The target is a START domain-containing protein from Telluribacter, possibly one domain of it: MRSILLLIAFLILPVADDWEKEYTKNNIAVYTRNVDGSRFKSAKAETTYGSSWQNLQQMLFKPEIYSDLINNCESSEMVKAIDQDSFIAYLTFDSPWPFENRDVYIHFTSRMDNGNLVINLKEDESYDKKDEYVRIENLRGEWIINGSGGNTAASFTFFMNPGGSISPWMVNKKADVIVFNILLNIKNRL

The starting binder is a nanobody, numbered sequentially along its chain: QVQLQESGGGLVQAGGSLRLSCAASGQTDSIDAVGWFRQAPGKEREFVALIDFEDGSTYYADSVQGRFTISRDNAETTVYLQMNSLKPEDTAVYYCAAILERGDDYGSFEAYWGQGTQVTVSS

Folding the sequences together gives this model.
């Protein structure tokens, strides 16, 4: 028998997922991974909600409540409703002394993709910077939402450069906490 | 509780070098990282360099990359900042900070700060 059996076994090895599992807490699984060309990590959190995917969608499409969902978010508002599937929100964030507060404009777009509701987040760079804030850079995120039987499976992936003089070490040590708290705060409101 | 003492500041000509030291004492076993920060008059305190105590990784602000080097004496809890090719823009009070991941830690750090050491770079 030949090296083909060894090659077949080698070829069927699972493709490594570069997400590193950090923990599962409150039925929320949290992961991080490195991003090529960045000193900042990406984070992902996944859970199930005992509510319909439509209820989750309605919550996510009301940016005025994001200050209740995101720890340290001081204010959040819709600045432009583009259509039924897209809008722009403006968020501000408190930073601990001695760091400056942050802001960002986020363009949300959604679609149905193979039975999933997919919501993409991307910083909208077309808005002028404001003197009192450090603008968050290269923000992107993605919700993947699937519902069955009145329950919802949700996954949220997130990445940003916080801008300014904040150490990448400090940001990366808490990247997992950001996504965890978002999913937990949603769980407490659905 | 952690106490920090900076030393090595002073007056230097542009293009010169200085080496800062940060000696940590007290309950140093819980320190996760030590960083250097600086504050110029009328400006907010900004990040300069950091060393992770777990794996020895180092981090630098863009403004000092390639000119400054942070290092640690592993036998003691002393951290150094070697500052080369100094510019007048580097003039500031330099603080070291011992950073601890503490508490019921939804995004919290605890930091202990030294009293600072003045660095003045003349043109």
């Amino acid at each position: 028998m030949r090296s083909i059996l060894l090659l077949i076994a080698f070829l069927i090895l699972p493709v490594a997922d570069d997400w590193e599992k950090e923990y599962t807490k409150n039925n929320i699984a949290v992961y991080t991974r490195n991003v090529d060309g960045s000193r900042f990590k990406s984070a992902k959190a996944e859970t199930t909600y005992g509510s319909s995917w439509q209820n989750l969608q309605q919550m996510l499409f009301k940016p005025e409540i994001y200050s209740d969902l995101i720890n340290n978010c001081e204010s959040s508002e819709m600045v432009k409703a583009i259509d039924q599937d897209s809008f722009i929100a403006y968020l501000t964030f408190d930073s601990p002394w001695p760091f400056e507060n942050r802001d960002v404009y986020i363009h949300f777009t959604s679609r149905m993709d193979n039975g999933n509701l997919v919501i993409n987040l991307k910083e909208d760079e077309s808005y002028d910077k404001k003197d009192e804030y450090v603008r968050i850079e290269n923000l992107r995120g993605e919700w993947i939402i699937n519902g069955s039987g009145g329950n919802t499976a949700a996954s949220f992936t997130f990445f940003m450069n916080p801008g300014g003089s904040i150490s990448p070490w400090m940001v990366n040590k808490k990247a997992d906490v950001i996504v965890f708290n978002i999913l937990l705060n949603i769980k407490n409101r659905l | 509780q952690v106490q920090l003492q900076e030393s090595g500041g002073g007056l230097v000509q542009a293009g010169g070098s200085l080496r800062l030291s940060c000696a940590a004492s007290g309950q140093t076993d819980s320190i996760d990282a030590v960083g250097w920060f600086r504050q110029a008059p009328g400006k907010e305190r900004e990040f300069v360099a950091l060393i992770d105590f777990e794996d020895g990784s180092t981090y630098y602000a863009d403004s000092v990359q390639g000119r400054f080097t942070i290092s640690r004496d592993n036998a003691e809890t002393t951290v150094y900042l070697q500052m080369n090719s100094l510019k007048p823009e580097d003039t500031a009070v330099y603080y070291c900070a011992a950073i601890l991941e503490r508490g019921d830690d939804y995004g919290s750090f605890e930091a202990y700060w030294g009293q600072g050491t003045q660095v003045t770079v003349s043109s």

The site is a helical stretch of the target, from Pro168 to Asn181, and its neighbouring loops. Target Trp169 is surrounded by side chains from all three of the binder's CDR loops. CDR3 also lies along the helix, while the framework meets target Arg39, Pro98 and Phe99. All structures and changes in binding here are computed, and none has been measured. Each trial mutates the incumbent, the best design so far.

## Trial 1: CDR2 and CDR3

Q: What does Asp52Val + Asp105Tyr do to the starting binder?

A: Predicted binding is essentially unchanged. In CDR3, Asp105 only grazes target Val177, whereas Tyr105 reaches target Lys25, Phe180 and Leu184 and hydrogen-bonds to Asn26 and Asn181. In CDR2, Val52 touches target Trp169 but loses the aspartate's hydrogen bond to it. Gain and loss may cancel, and the incumbent stays.

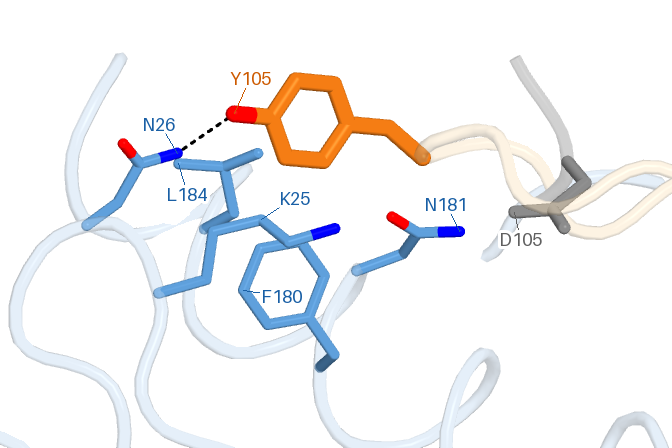
Asp105Tyr near target Lys25, Asn26 and Phe180, with the old side chain in gray (overlaid on the new pose), the new one in orange and the target's residues in blue. These views use one predicted model apiece and draw its polar contacts as dashes; the text counts only contacts that most of the models share.

## Trial 2: Two small residues

Q: How does Gly107Tyr + Ser108Asp in CDR3 fare?

A: Predicted affinity stays about level, so neither is kept. Both original residues merely brush the target helix. Tyr107 finds target Asn71 and Asn72, to no evident net benefit, and Asp108 makes no lasting contact.

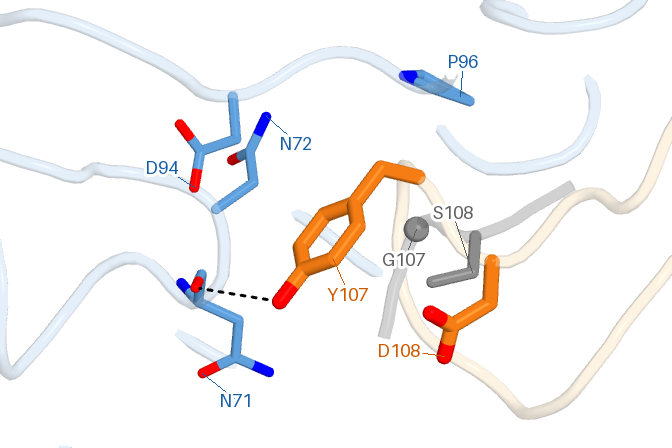
Gly107Tyr + Ser108Asp near target Asn71 and Asn72, with the old binder overlaid on the new pose.

## Trial 3: Position 101

Q: What follows from Glu101Phe in CDR3?

A: Predicted binding is much the same, and the incumbent stands. Glu101 forms a salt bridge with target Lys173, while Phe101 settles against nothing. Binder Asp52 now pairs with that lysine, which may compensate.

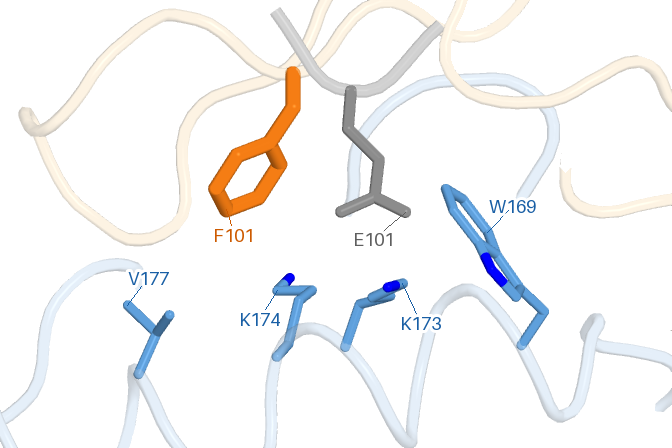
Glu101Phe with target Trp169, Lys173 and Lys174.

## Trial 4: Longer charged side chains

Q: What happens with Asp52Glu + Tyr59Arg in CDR2?

A: The pair is expected to reduce affinity and is dropped. Originally Asp52 hydrogen-bonds to target Trp169 and Tyr59 rests against it. The variant cannot be placed reliably on the target, so its contacts are unknown and any explanation is uncertain.

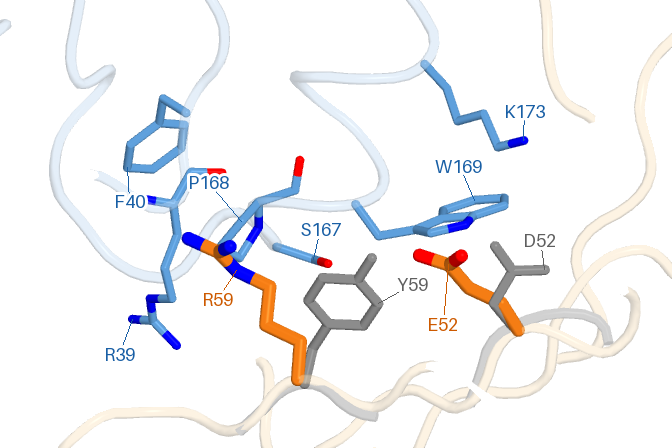
Asp52Glu + Tyr59Arg overlaid on the earlier design's pose, near target Arg39, Trp169 and Lys173.

## Trial 5: The middle of CDR3

Q: What is the effect of Tyr106Pro + Gly107Glu?

A: Predicted affinity rises sharply, making this the incumbent. Pro106 gives up the tyrosine's contacts with target Lys25 and Phe180, keeps Val177 and makes a backbone hydrogen bond to Lys174. Where glycine offered almost nothing, Glu107 lies against target Val177 and Ile178 and hydrogen-bonds to Asn71 and Asn181. Binder Glu101 loses its bridge to target Lys173. Proline may stiffen the loop while glutamate anchors it, but this trial cannot separate them.

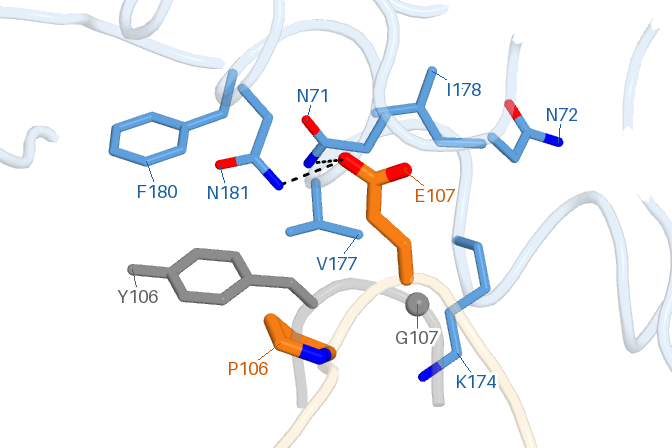
Tyr106Pro + Gly107Glu with target Asn71, Lys174, Val177 and Asn181.

## Trial 6: Position 108

Q: What does Ser108Asp do on its own?

A: Predicted binding is greatly reduced, and serine stays. Either residue just skims target Lys174, but the neighbours change: Pro106 loses its hydrogen bond, and Glu107 no longer nestles against target Asn71 and Ile178. Binder Glu101 regains target Lys173. Another negative charge beside Glu107 may distort the loop, which would fit the neutral result of trial 2, where that glutamate is absent.

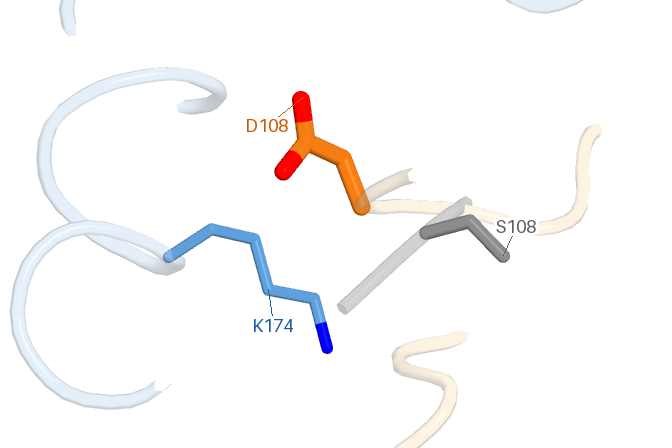
Ser108Asp beside target Lys174.

## Trial 7: Position 101 in the altered loop

Q: How does Glu101Phe behave alongside Pro106 and Glu107?

A: Predicted affinity is lower, so the incumbent holds. Glu101 now bridges to target Lys174. Phe101 trades that for contact with target Trp169, Lys173 and Lys174, while binder Phe109 loses Trp169 and Lys173. The rings may compete for one surface.

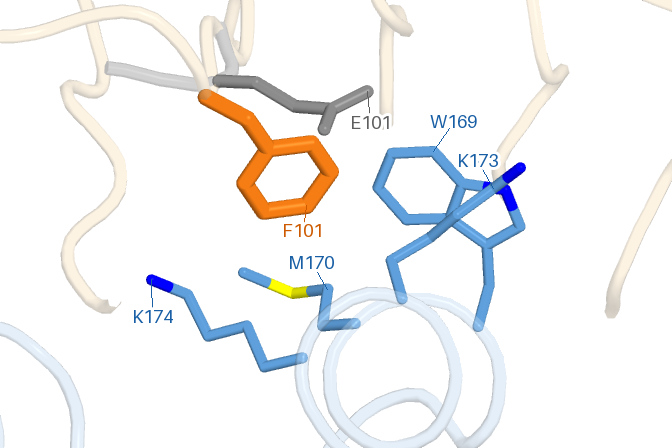
Glu101Phe among target Trp169, Lys173 and Lys174.

## Trial 8: The end of CDR3

Q: What comes of Ala111Phe?

A: Predicted binding is improved, and Phe111 joins the incumbent. Alanine has no stable contact with the target, but the ring reaches target Phe99 and Met170. It probably covers an available hydrophobic patch, and no other contact is lost.

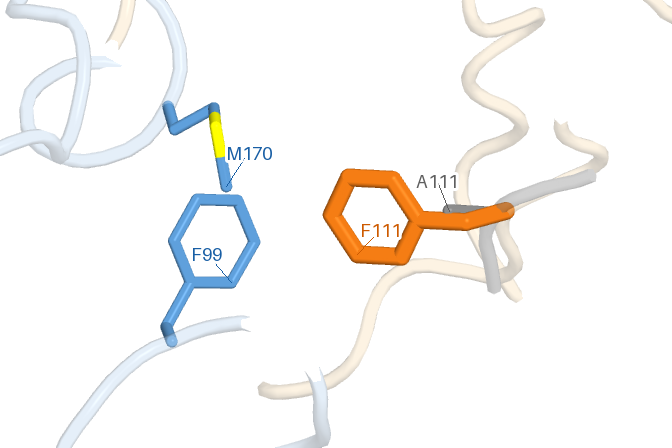
Ala111Phe with target Phe99 and Met170.

## Trial 9: Two tyrosines

Q: What is the result of Glu101Tyr + Pro106Tyr?

A: Predicted affinity falls, and both are discarded. Tyr101 lies on target Lys173 and Lys174 and hydrogen-bonds to the backbone of Lys173, but the salt bridge is gone. Tyr106 hardly reaches target Val177 and lacks proline's backbone bond to Lys174. Either loss could be responsible.

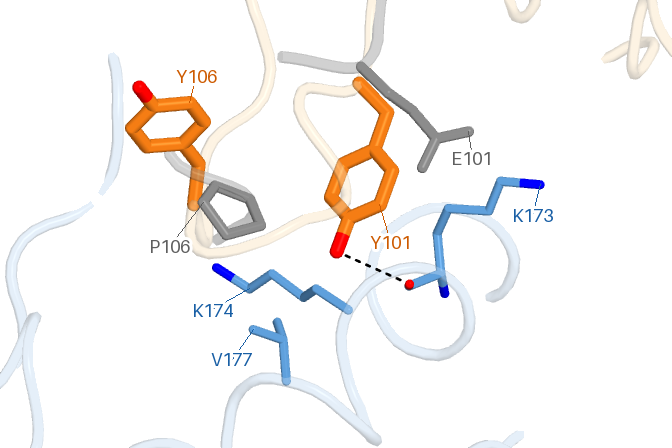
Glu101Tyr + Pro106Tyr with target Lys173, Lys174 and Val177.

## Trial 10: CDR1 and CDR2

Q: How does Ala33Tyr + Tyr59Leu compare with the incumbent?

A: Predicted binding is reduced, so neither is retained. Both positions still touch target Trp169, and Tyr33 adds a hydrogen bond to Lys173. However, binder Asp32 loses the tryptophan, and framework Phe47 loses a backbone bond to target Ser165. The changed bulk may shift how the binder sits.

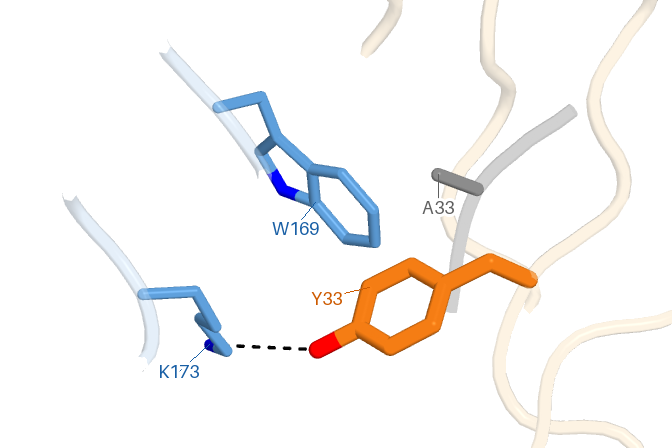
Ala33Tyr with target Trp169 and Lys173.

## Trial 11: Position 107

Q: What does the reversion Glu107Gly do?

A: Predicted affinity drops steeply, and glutamate stays. Glycine loses the hydrogen bonds to target Asn71 and Asn181 and only brushes the helix. The contacts of binder Pro106 and the Glu101 salt bridge vanish too. This single mutation shows that Glu107 matters, apparently by holding the surrounding loop in place.

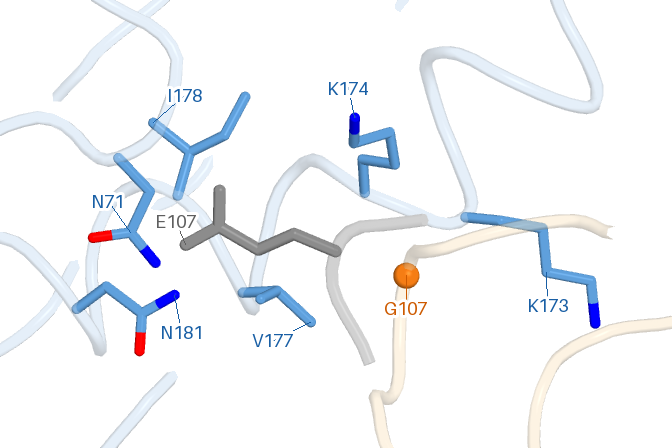
Glu107Gly with target Asn71, Val177 and Asn181.

## Trial 12: Around the tryptophan

Q: What follows from Ala33Gly + Ile99Leu?

A: These mutations are expected to reduce affinity and are set aside. In CDR3, Leu99 keeps target Trp169 and adds Met170. In CDR1, Gly33 scarcely reaches the tryptophan that alanine touches, and binder Asp32 loses it as well. Thinner cover of that ring is a plausible cause.

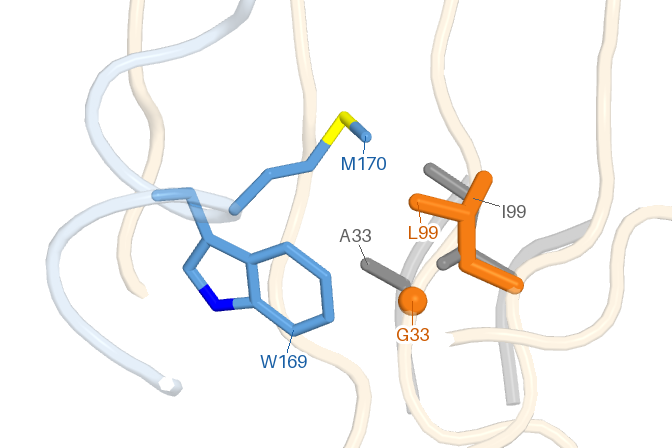
Ala33Gly + Ile99Leu with target Trp169 and Met170.

## Trial 13: Position 101 with Phe111

Q: What does Glu101Phe do with Phe111 present?

A: Predicted affinity is lower, leaving the incumbent in place. Phe101 rests on target Trp169 and Lys173, but the bridge to Lys174 disappears, as does binder Asp32's contact with Trp169. The new packing seems not to repay those losses.

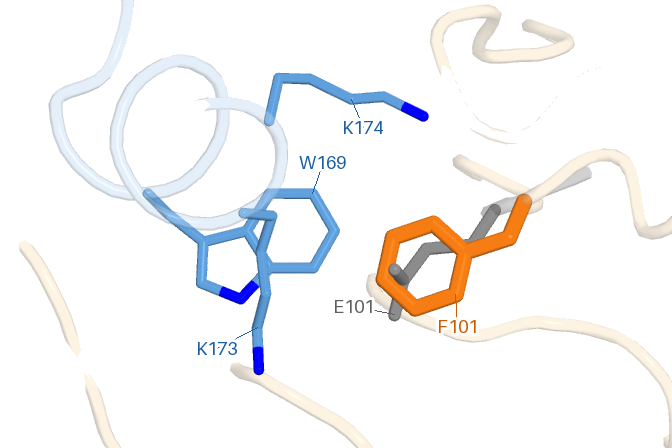
Glu101Phe near target Trp169, Lys173 and Lys174.

## Trial 14: Position 108 with Phe111

Q: And what does Ser108Asp do in this incumbent?

A: Predicted binding is again greatly reduced, and serine remains. Like serine, aspartate only grazes target Lys174. Binder Asp105 gains a hydrogen bond to target Asn71, and Glu107 again loses Ile178. That suggests a disturbed loop, though such modest changes hardly explain so large a fall.

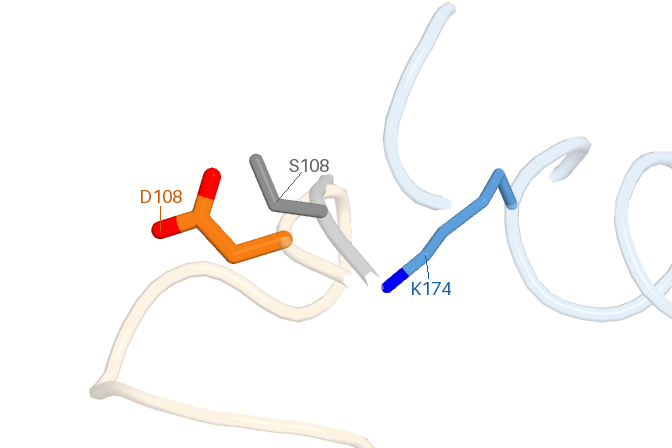
Ser108Asp next to target Lys174.

## Trial 15: Two nonpolar replacements

Q: How does Tyr59Phe + Glu107Met fare?

A: Predicted affinity falls, and the pair is rejected. Phe59 touches target Trp169 as tyrosine does. Met107 leaves the glutamate's two asparagine partners for target Pro96, Phe99, Ile166 and Met170. CDR3 forms new backbone bonds to the helix, but Pro106 loses its contacts. This rearrangement seems the likelier cause.

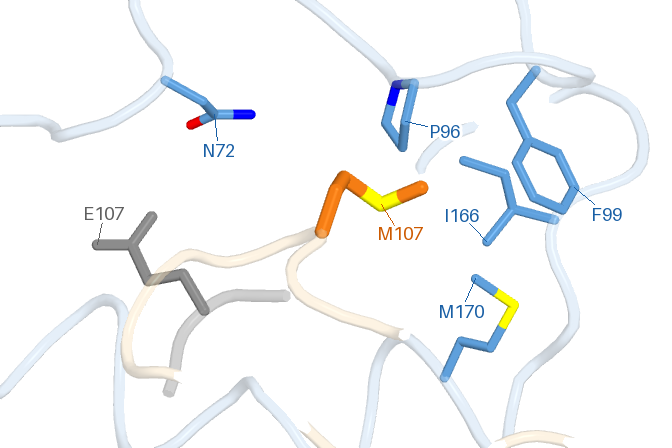
Glu107Met with target Pro96, Phe99, Ile166 and Met170, with the old binder overlaid on the new pose.

## Trial 16: CDR1 and CDR3

Q: What is the effect of Asp32Tyr + Phe109His?

A: Predicted affinity is far lower, so the incumbent stays. Tyr32 keeps target Trp169 and adds Lys173. His109 retains phenylalanine's partners, target Trp169, Met170, Lys173 and Lys174, and hydrogen-bonds to the Met170 backbone. Binder Glu54 gains a salt bridge while Glu101 loses one. A polar ring may suit this largely nonpolar spot poorly, though Tyr32 could share the blame.

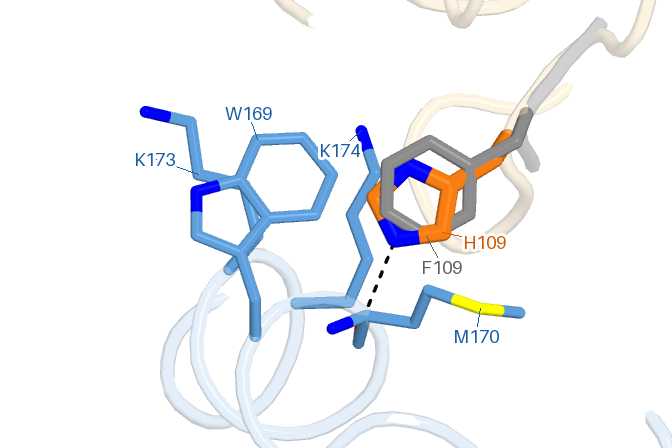
Phe109His with target Trp169, Met170, Lys173 and Lys174.

## Trial 17: Along the helix

Q: What comes of Glu107Tyr + Phe109Leu?

A: Predicted binding is strongly reduced, and neither is kept. Tyr107 touches the same target residues as glutamate and hydrogen-bonds to Asn181 and the Val177 backbone, but not to Asn71. Leu109 keeps target Met170 and Lys174 while losing Trp169 and Lys173. Both the missing bond and the lost ring may contribute.

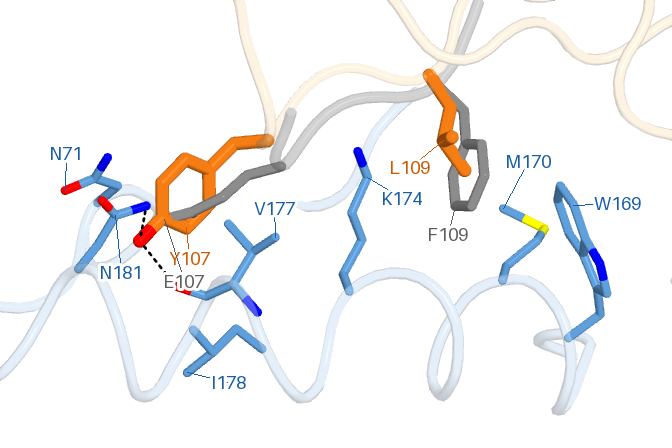
Glu107Tyr + Phe109Leu with target Asn71, Trp169, Met170 and Asn181.

## Trial 18: Positions 50 and 101

Q: What happens with Leu50Asn + Glu101Phe?

A: The pair is expected to enhance affinity and becomes the incumbent. In CDR2, Asn50 keeps leucine's contact with target Trp169 and adds a hydrogen bond to Ser167, while framework Phe47 gains target Ile166. Phe101 again exchanges its salt bridge for packing on target Trp169 and Lys173. Since Glu101Phe alone lowers predicted affinity in this same incumbent, Asn50 probably supplies the gain, either itself or together with Phe101.

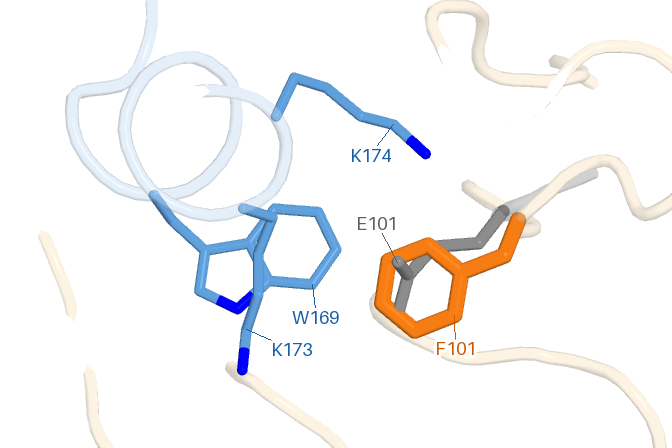
Glu101Phe with target Trp169, Lys173 and Lys174.

## What the target wants

The best design carries Leu50Asn + Glu101Phe + Tyr106Pro + Gly107Glu + Ala111Phe. Its modelled interface is confident, and its predicted affinity is far higher than at the start.

Its sequence is: QVQLQESGGGLVQAGGSLRLSCAASGQTDSIDAVGWFRQAPGKEREFVANIDFEDGSTYYADSVQGRFTISRDNAETTVYLQMNSLKPEDTAVYYCAAILFRGDDPESFEFYWGQGTQVTVSS

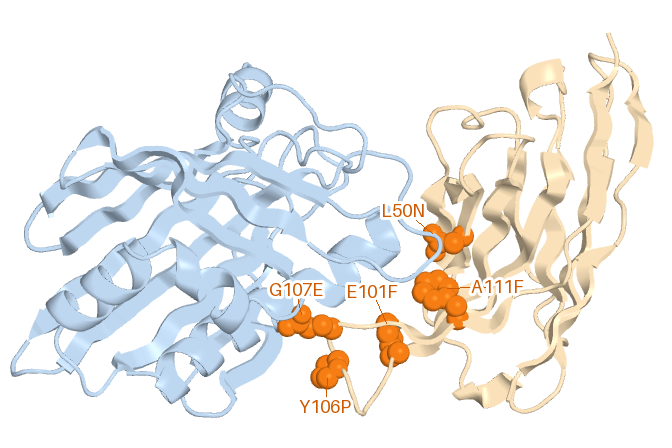
The final complex, with the target in pale blue, the binder in pale orange and the side chains that differ from the start as orange spheres.

The predictions favor a CDR3 anchored along the target helix. The clearest case is glutamate at binder position 107, which bonds to target Asn71 and Asn181, accompanied by Pro106 and a small, uncharged Ser108. They favor phenylalanine at 109, against target Trp169 and Met170, and at 111, against target Phe99 and Met170.

Around target Trp169, they favor keeping binder Ala33, Asp52, Tyr59 and Ile99, although these are tested only in pairs of mutations. Asparagine at 50 offers a polar partner to target Ser167, and Phe101 comes out ahead only in its company.

The predictions argue against aspartate at 108 beside Glu107, against removing that glutamate and, less directly, against histidine or leucine at 109. Extra contacts alone are a poor guide, since several variants gain them while predicted affinity falls.